Engineer: The site on this CadC family transcriptional regulator from Kluyvera mixes nonpolar side chains, acidic groups and exposed loop backbone. How does a nanobody cover the greasy parts while giving the polar ones partners?

The target sequence is MDNNIKLLGYRIDNRLYYSVENKTLISLDGSEKSIPLRTTKARLLEYLLLKSGSKIITDQELLINIWDKYGLSSSSQRLWLVMRELKVILGGFNVSDDLFMRVENNGYLVDVAFVREVVEFTRKVKTGDR

The starting nanobody is QVQLVESGGGLVQAGGSLRLSCTASGRTFRILIMAWFRQAPGKEREFLATVNWRTGITYYMDSVKGRFTISRDKGKNTVYLQMDSLKPEDTAVYYCTAVVRSGTVKQYWGQGTQVTVSS

A model of the two together, with the target as the first chain:
Amino acid sequence: MDNNIKLLGYRIDNRLYYSVENKTLISLDGSEKSIPLRTTKARLLEYLLLKSGSKIITDQELLINIWDKYGLSSSSQRLWLVMRELKVILGGFNVSDDLFMRVENNGYLVDVAFVREVVEFTRKVKTGDR
Amino acid sequence: QVQLVESGGGLVQAGGSLRLSCTASGRTFRILIMAWFRQAPGKEREFLATVNWRTGITYYMDSVKGRFTISRDKGKNTVYLQMDSLKPEDTAVYYCTAVVRSGTVKQYWGQGTQVTVSS
Repeated sequence: MDNNIKLLGYRIDNRLYYSVENKTLISLDGSEKSIPLRTTKARLLEYLLLKSGSKIITDQELLINIWDKYGLSSSSQRLWLVMRELKVILGGFNVSDDLFMRVENNGYLVDVAFVREVVEFTRKVKTGDR
Repeated sequence: QVQLVESGGGLVQAGGSLRLSCTASGRTFRILIMAWFRQAPGKEREFLATVNWRTGITYYMDSVKGRFTISRDKGKNTVYLQMDSLKPEDTAVYYCTAVVRSGTVKQYWGQGTQVTVSS
């Protein structure tokens, strides 16, 4: 991330915004619908969106980065459950199931066409007494 | 069910250019992405660039950004890698890959094509 750019969140298919700071999905359809995500789901979503468009994200990569690195037990069944739950939540915002496509016997592919980063340009503030 | 055939590899002097091609063929399938990887002797296979098939949106690793260009021709089911300003460290076997939908979503790989850049 550049020194003058702060990631605020992600805009998904003009249907929803995910706030990274608040860990919250917010509808963009004017309904004021919002859903906060618990830690594991938020971590999974953020990892998938950060890695979008680069390559297939393997099941093993997800198990390591979402659970193992945080001292949590992992399993393919737990990954599948959390991913299913996440897709149900996103479906409630009318987000396509094709955002995170299951690649058979491998992992997940994120369709970059659905995802836009939302950033803030931060000006360097001179650190003085004022 | 889907086959990928690369072409365009060869020997080139440092500073030169090559264009790789990869054509996908088979029965009833829809390409989602195509991408290029490479593997140099003694090293792990390395991702280089990818293109979204529907939109044409591209993504590059920093190591090749500005020198390599991925493009596609949807009518020919063909992805290209234009490689400019080649360096000896670009010497590798270059692999094409595609992620396709044909019922389920699966990844396929080409056989690889050798690129050798002489100093």

Analyst: It begins with CDR1 on the target's M101 and L109, CDR2 on the G53–S54 loop and D111–A113, and CDR3 spanning I56, D98 and the stretch around E104. Numbering is sequential along each chain, not an antibody scheme. Every structure and every effect of a change here is a computed prediction, not a measurement.

Engineer: Is Y59F, in CDR2, an upgrade over the starting design?

Analyst: No, it's predicted to be a sideways move. The binder's Y59 rests against target G53 and S54. Without the hydroxyl, the ring makes no consistent contact, and binder N52 loses its hydrogen bond to target D111. Why those losses cost nothing overall is unclear. The starting design remains the incumbent.

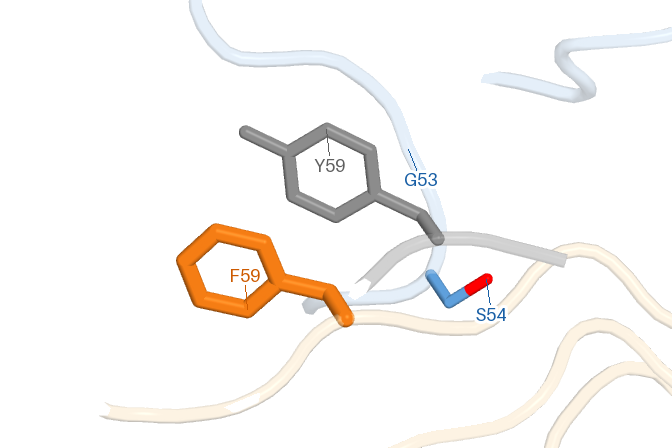
Y59F beside target G53 and S54, with the old side chain gray, the new one orange and target residues blue. The close-ups each come from a single predicted structure, whose polar contacts are dashed; the text goes by what most predictions agree on, which may be fewer bonds.

Engineer: Where does I33Q+T50S+T104R fall: stronger binder, weaker binder or no change?

Analyst: Stronger, by prediction. In CDR1, Q33 keeps isoleucine's contact with target L109. In CDR2, T50 leans on target S54, whereas the smaller S50 hydrogen-bonds to the backbone of G53 and S54. In CDR3, R104 replaces threonine's hydrogen bond and packing with a salt bridge to the same partner, target E104. Both new polar interactions suit their surroundings, but no single change can take the credit. All three go into the incumbent.

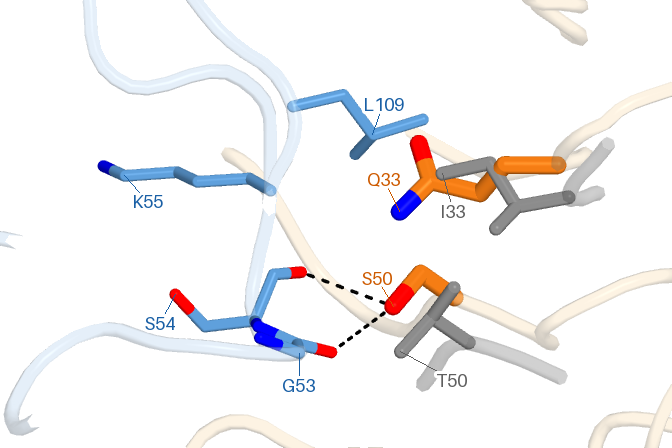
I33Q and T50S with target G53, S54, K55 and L109.

Engineer: Would Q33I+S50T+R101K be a step backward?

Analyst: Yes, predicted binding worsens sharply. The restored I33 still touches target L109, but T50 trades the backbone hydrogen bonds for simple contact with S54. In CDR3, K101 keeps arginine's salt bridge to target D98. Elsewhere, binder L32 gains target L109, while binder N52 and I57 lose target D111 and V112. The damage may lie in CDR2's grip, though the changes can't be separated here. The incumbent stays.

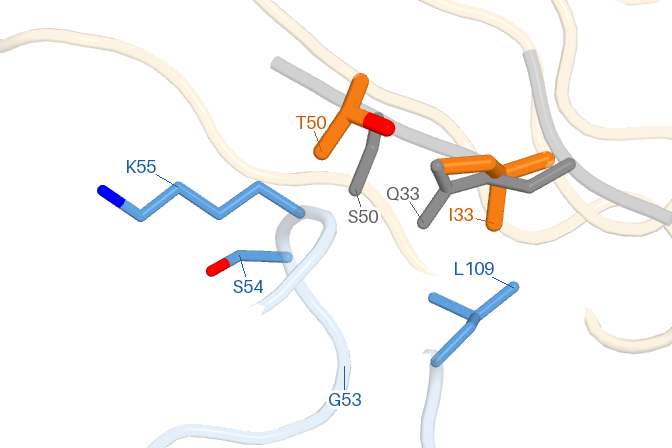
Q33I and S50T with target G53, S54, K55 and L109.

Engineer: How do you rate V99G, in CDR3?

Analyst: Most likely very harmful. The binder's V99 sits against target I56 and L109, and with glycine the model cannot place the nanobody with confidence. Removing the side chain probably uncovers that nonpolar patch and may also loosen the loop. The incumbent keeps its valine.

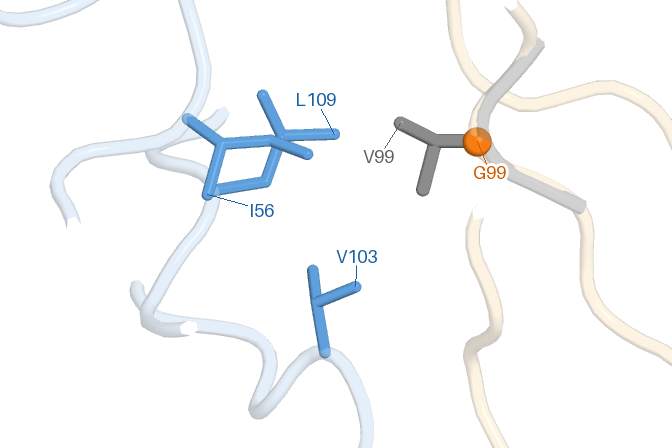
V99G laid onto the earlier design's pose, with target I56, V103 and L109.

Engineer: Does the S50G mutant outperform the incumbent?

Analyst: No, it's expected to underperform. Glycine has no hydroxyl to offer the backbone of target G53 and S54, and only grazes S54. The binder's framework residue F47 also loses target K55, and I57 loses target V112. So a small size alone seems insufficient, and S50 stays for what is probably useful hydrogen bonding.

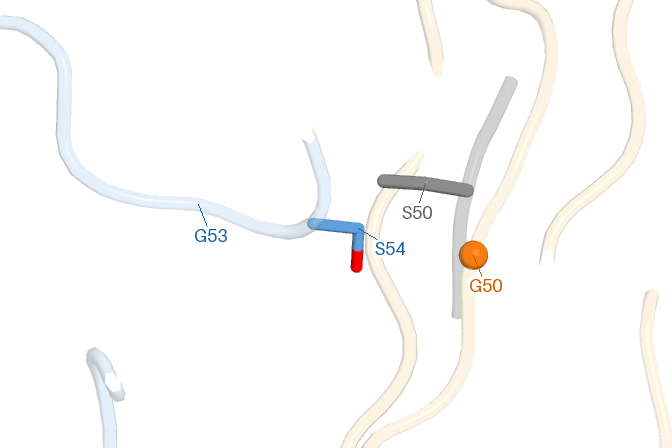
S50G beside target G53 and S54.

Engineer: Is R101K an upgrade on its own?

Analyst: No, it's a predicted downgrade. The salt bridge to target D98 disappears, as do the contacts of binder F47 with target K55 and binder I57 with target V112. Lysine does reach D98 in the earlier triple mutant, so it can form the pair, but arginine's broad guanidinium group may hold it more reliably. That triple falls further, suggesting its reversions also cost something. R101 stays.

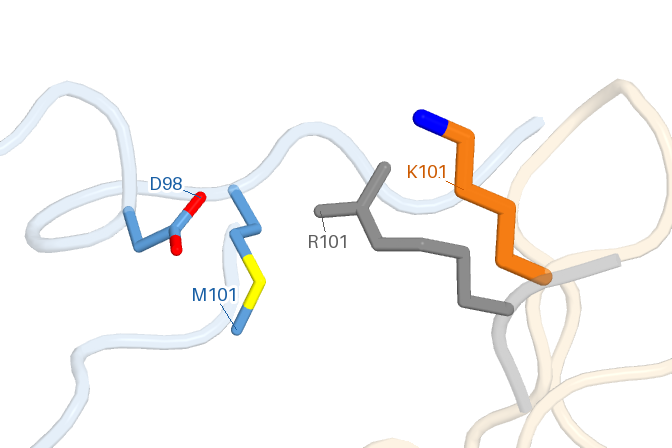
R101K with target D98 and M101.

Engineer: Which bin does L32D+S50N+R101I belong in?

Analyst: A much weaker binder in the prediction, with no dependable docking arrangement. The changes put a charge where binder L32 meets the nonpolar target M101, a larger amide where S50 meets the loop backbone, and a hydrocarbon where R101 pairs with target D98. Any of these could be responsible, and none is kept.

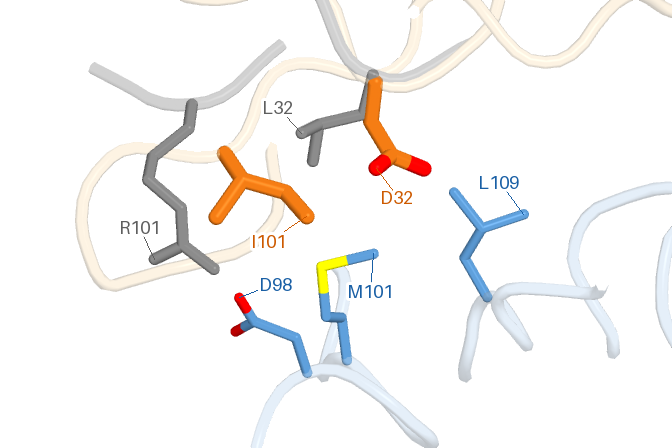
L32D and R101I laid onto the earlier design's pose, with target D98, M101 and L109.

Engineer: Would N52K, in CDR2, set the binder back?

Analyst: Yes, modelled binding drops a long way. The binder's N52 hydrogen-bonds to target D111. Lysine might seem a natural partner for that acid, but it instead bonds to the backbone of target V110 and lies against V112. It is probably too long to meet D111 from here. The incumbent retains N52.

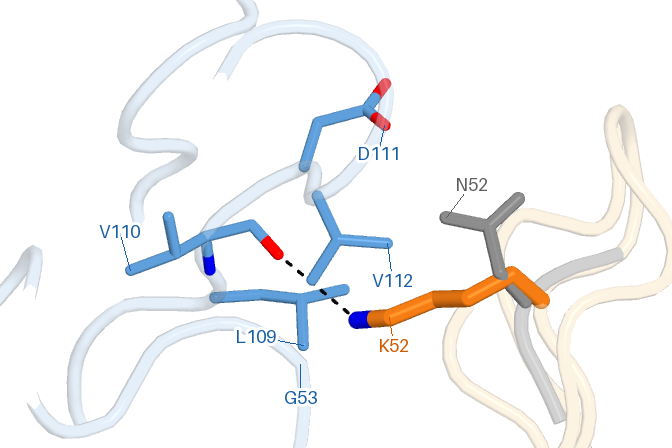
N52K with target G53, L109, V110, D111 and V112.

Engineer: What is your rating of Y59F, this time on the current incumbent?

Analyst: Most likely strongly beneficial. Now the phenylalanine holds on to target G53 and S54 just as tyrosine does, and the binder's framework F37 gains contact with target K55. The change is neutral in the starting design, so its value depends on I33Q+T50S+T104R. Perhaps the nearby S50 seats the target loop so that a plain ring fits better, though that is an inference. F59 joins the incumbent.

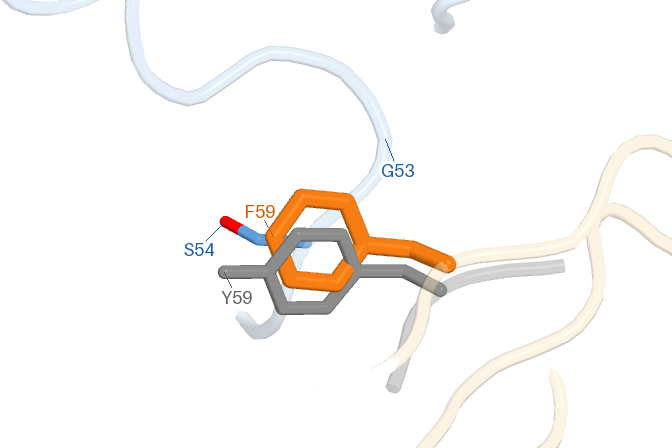
Y59F beside target G53 and S54.

Engineer: Does Q33N beat the incumbent?

Analyst: No, it's predicted to fall far short. In the incumbent, Q33 both touches target L109 and hydrogen-bonds to the backbone of S54. Asparagine, one methylene shorter, keeps only the L109 contact. Binder F37 loses target K55 too, although N52 gains target V112. The amide apparently needs glutamine's reach, so Q33 stays.

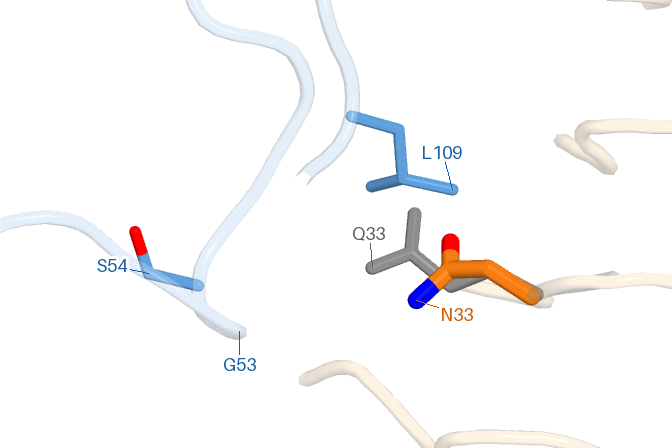
Q33N with target G53, S54 and L109.

Engineer: Is L32F+S50G+R104Q an upgrade?

Analyst: No, the prediction is a steep downgrade. F32 still contacts target M101, but G50 gives up the hydrogen bond to the backbone of target G53, and the neutral Q104 touches target E104 without a salt bridge. Binder F37 and F47 lose target K55 and S54 respectively, while binder T55 gains target A113. S50G is already unfavorable alone on an earlier incumbent, but its share here is unknown. The mutant is dropped.

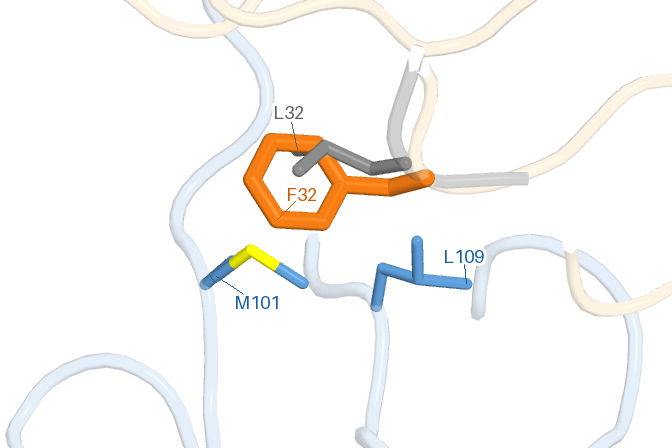
L32F with target M101 and L109.

Engineer: Stronger, weaker or unchanged for F59L?

Analyst: Much weaker, as computed. Leucine loses target G53 and hardly reaches S54, and binder F37 and F47 both come away from target K55. Being nonpolar is evidently not enough. A flat ring probably covers this stretch of backbone better than a branched chain, and F59 remains.

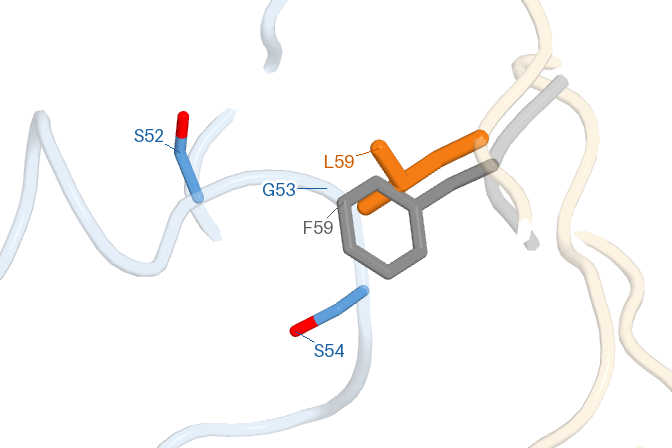
F59L with target S52, G53 and S54.

Engineer: Is T55V, in CDR2, a step backward?

Analyst: No, it's a predicted step forward. The binder's T55 only brushes target A113, while valine settles against it, and binder N52 gains contact with target V112. Swapping a hydroxyl for a methyl preserves the shape and plausibly makes a better match for alanine on this nonpolar bit of helix. V55 enters the incumbent.

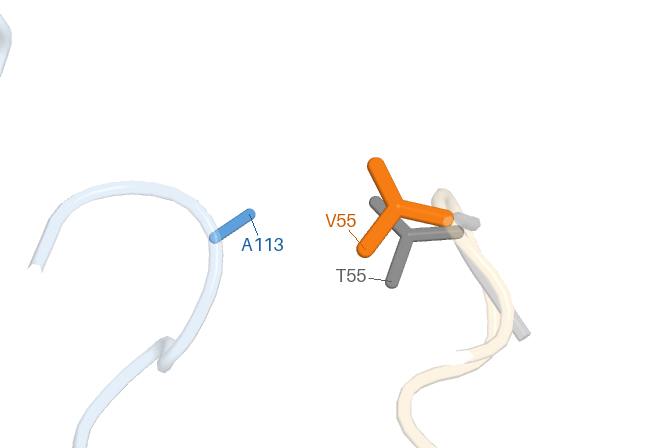
T55V beside target A113.

Engineer: How does V55W rate?

Analyst: Harmful, most likely. Tryptophan still contacts target A113, and binder I57 now does too, but binder R54 loses its salt bridge to target D111. The bulky ring may shift CDR2 enough to break that pair. The incumbent keeps V55.

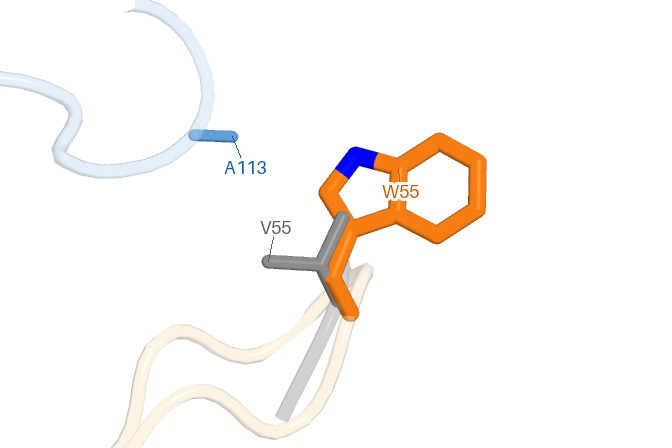
V55W beside target A113.

Engineer: Does the F59T mutant outperform the incumbent?

Analyst: No, it underperforms in the prediction. Threonine still touches target G53 and S54, but binder Q33 loses its hydrogen bond to the S54 backbone. The ring may help hold that loop where glutamine can reach it. The contacts don't fully explain why threonine costs less than leucine. F59 stays.

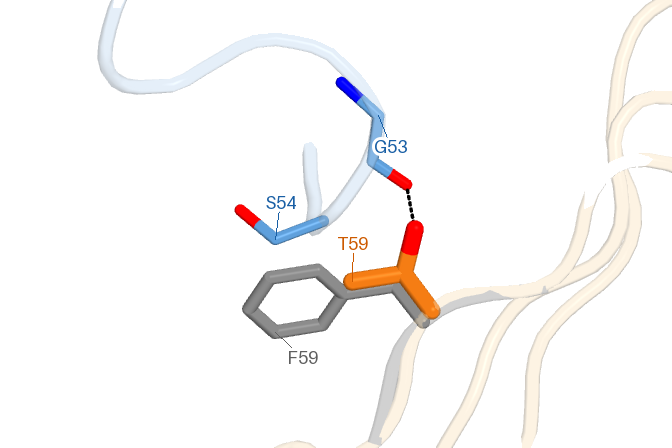
F59T beside target G53 and S54.

Engineer: Which design comes out best overall?

Analyst: The one carrying I33Q+T50S+T55V+Y59F+T104R. It is predicted to bind far better than the starting design, and its interface is modelled with confidence.

Its sequence is QVQLVESGGGLVQAGGSLRLSCTASGRTFRILQMAWFRQAPGKEREFLASVNWRVGITFYMDSVKGRFTISRDKGKNTVYLQMDSLKPEDTAVYYCTAVVRSGRVKQYWGQGTQVTVSS

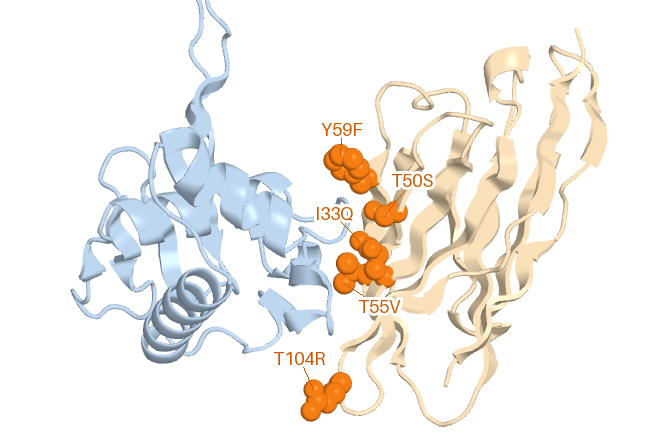
The whole final complex, with the target pale blue, the binder pale orange and side chains that differ from the start as orange spheres.

Engineer: So what does this target want from a binder?

Analyst: At the target's G53–K55 loop, the predictions favor well-placed backbone hydrogen bonds from binder Q33 and S50, with the aromatic F59 and F47 alongside. On the nonpolar surfaces, they favor binder V99 against target I56 and L109, and a compact V55 against target A113. Binder L32 and I57 cover target M101 and V112, though neither is varied alone.

Among the target's acids, D98 is best served by binder R101, and D111 by the short N52, with binder R54 supplying a salt bridge. Target E104 pairs with binder R104 and K106 and meets the backbone of V105, although R104's own contribution is never isolated.

The predictions argue against glycine at binder positions 50 and 99, a shortened amide at 33, lysine at 52 or 101, a bulky ring at 55, and leucine or threonine at 59. They also favor judging each change in context, since Y59F pays off only once other changes are in place.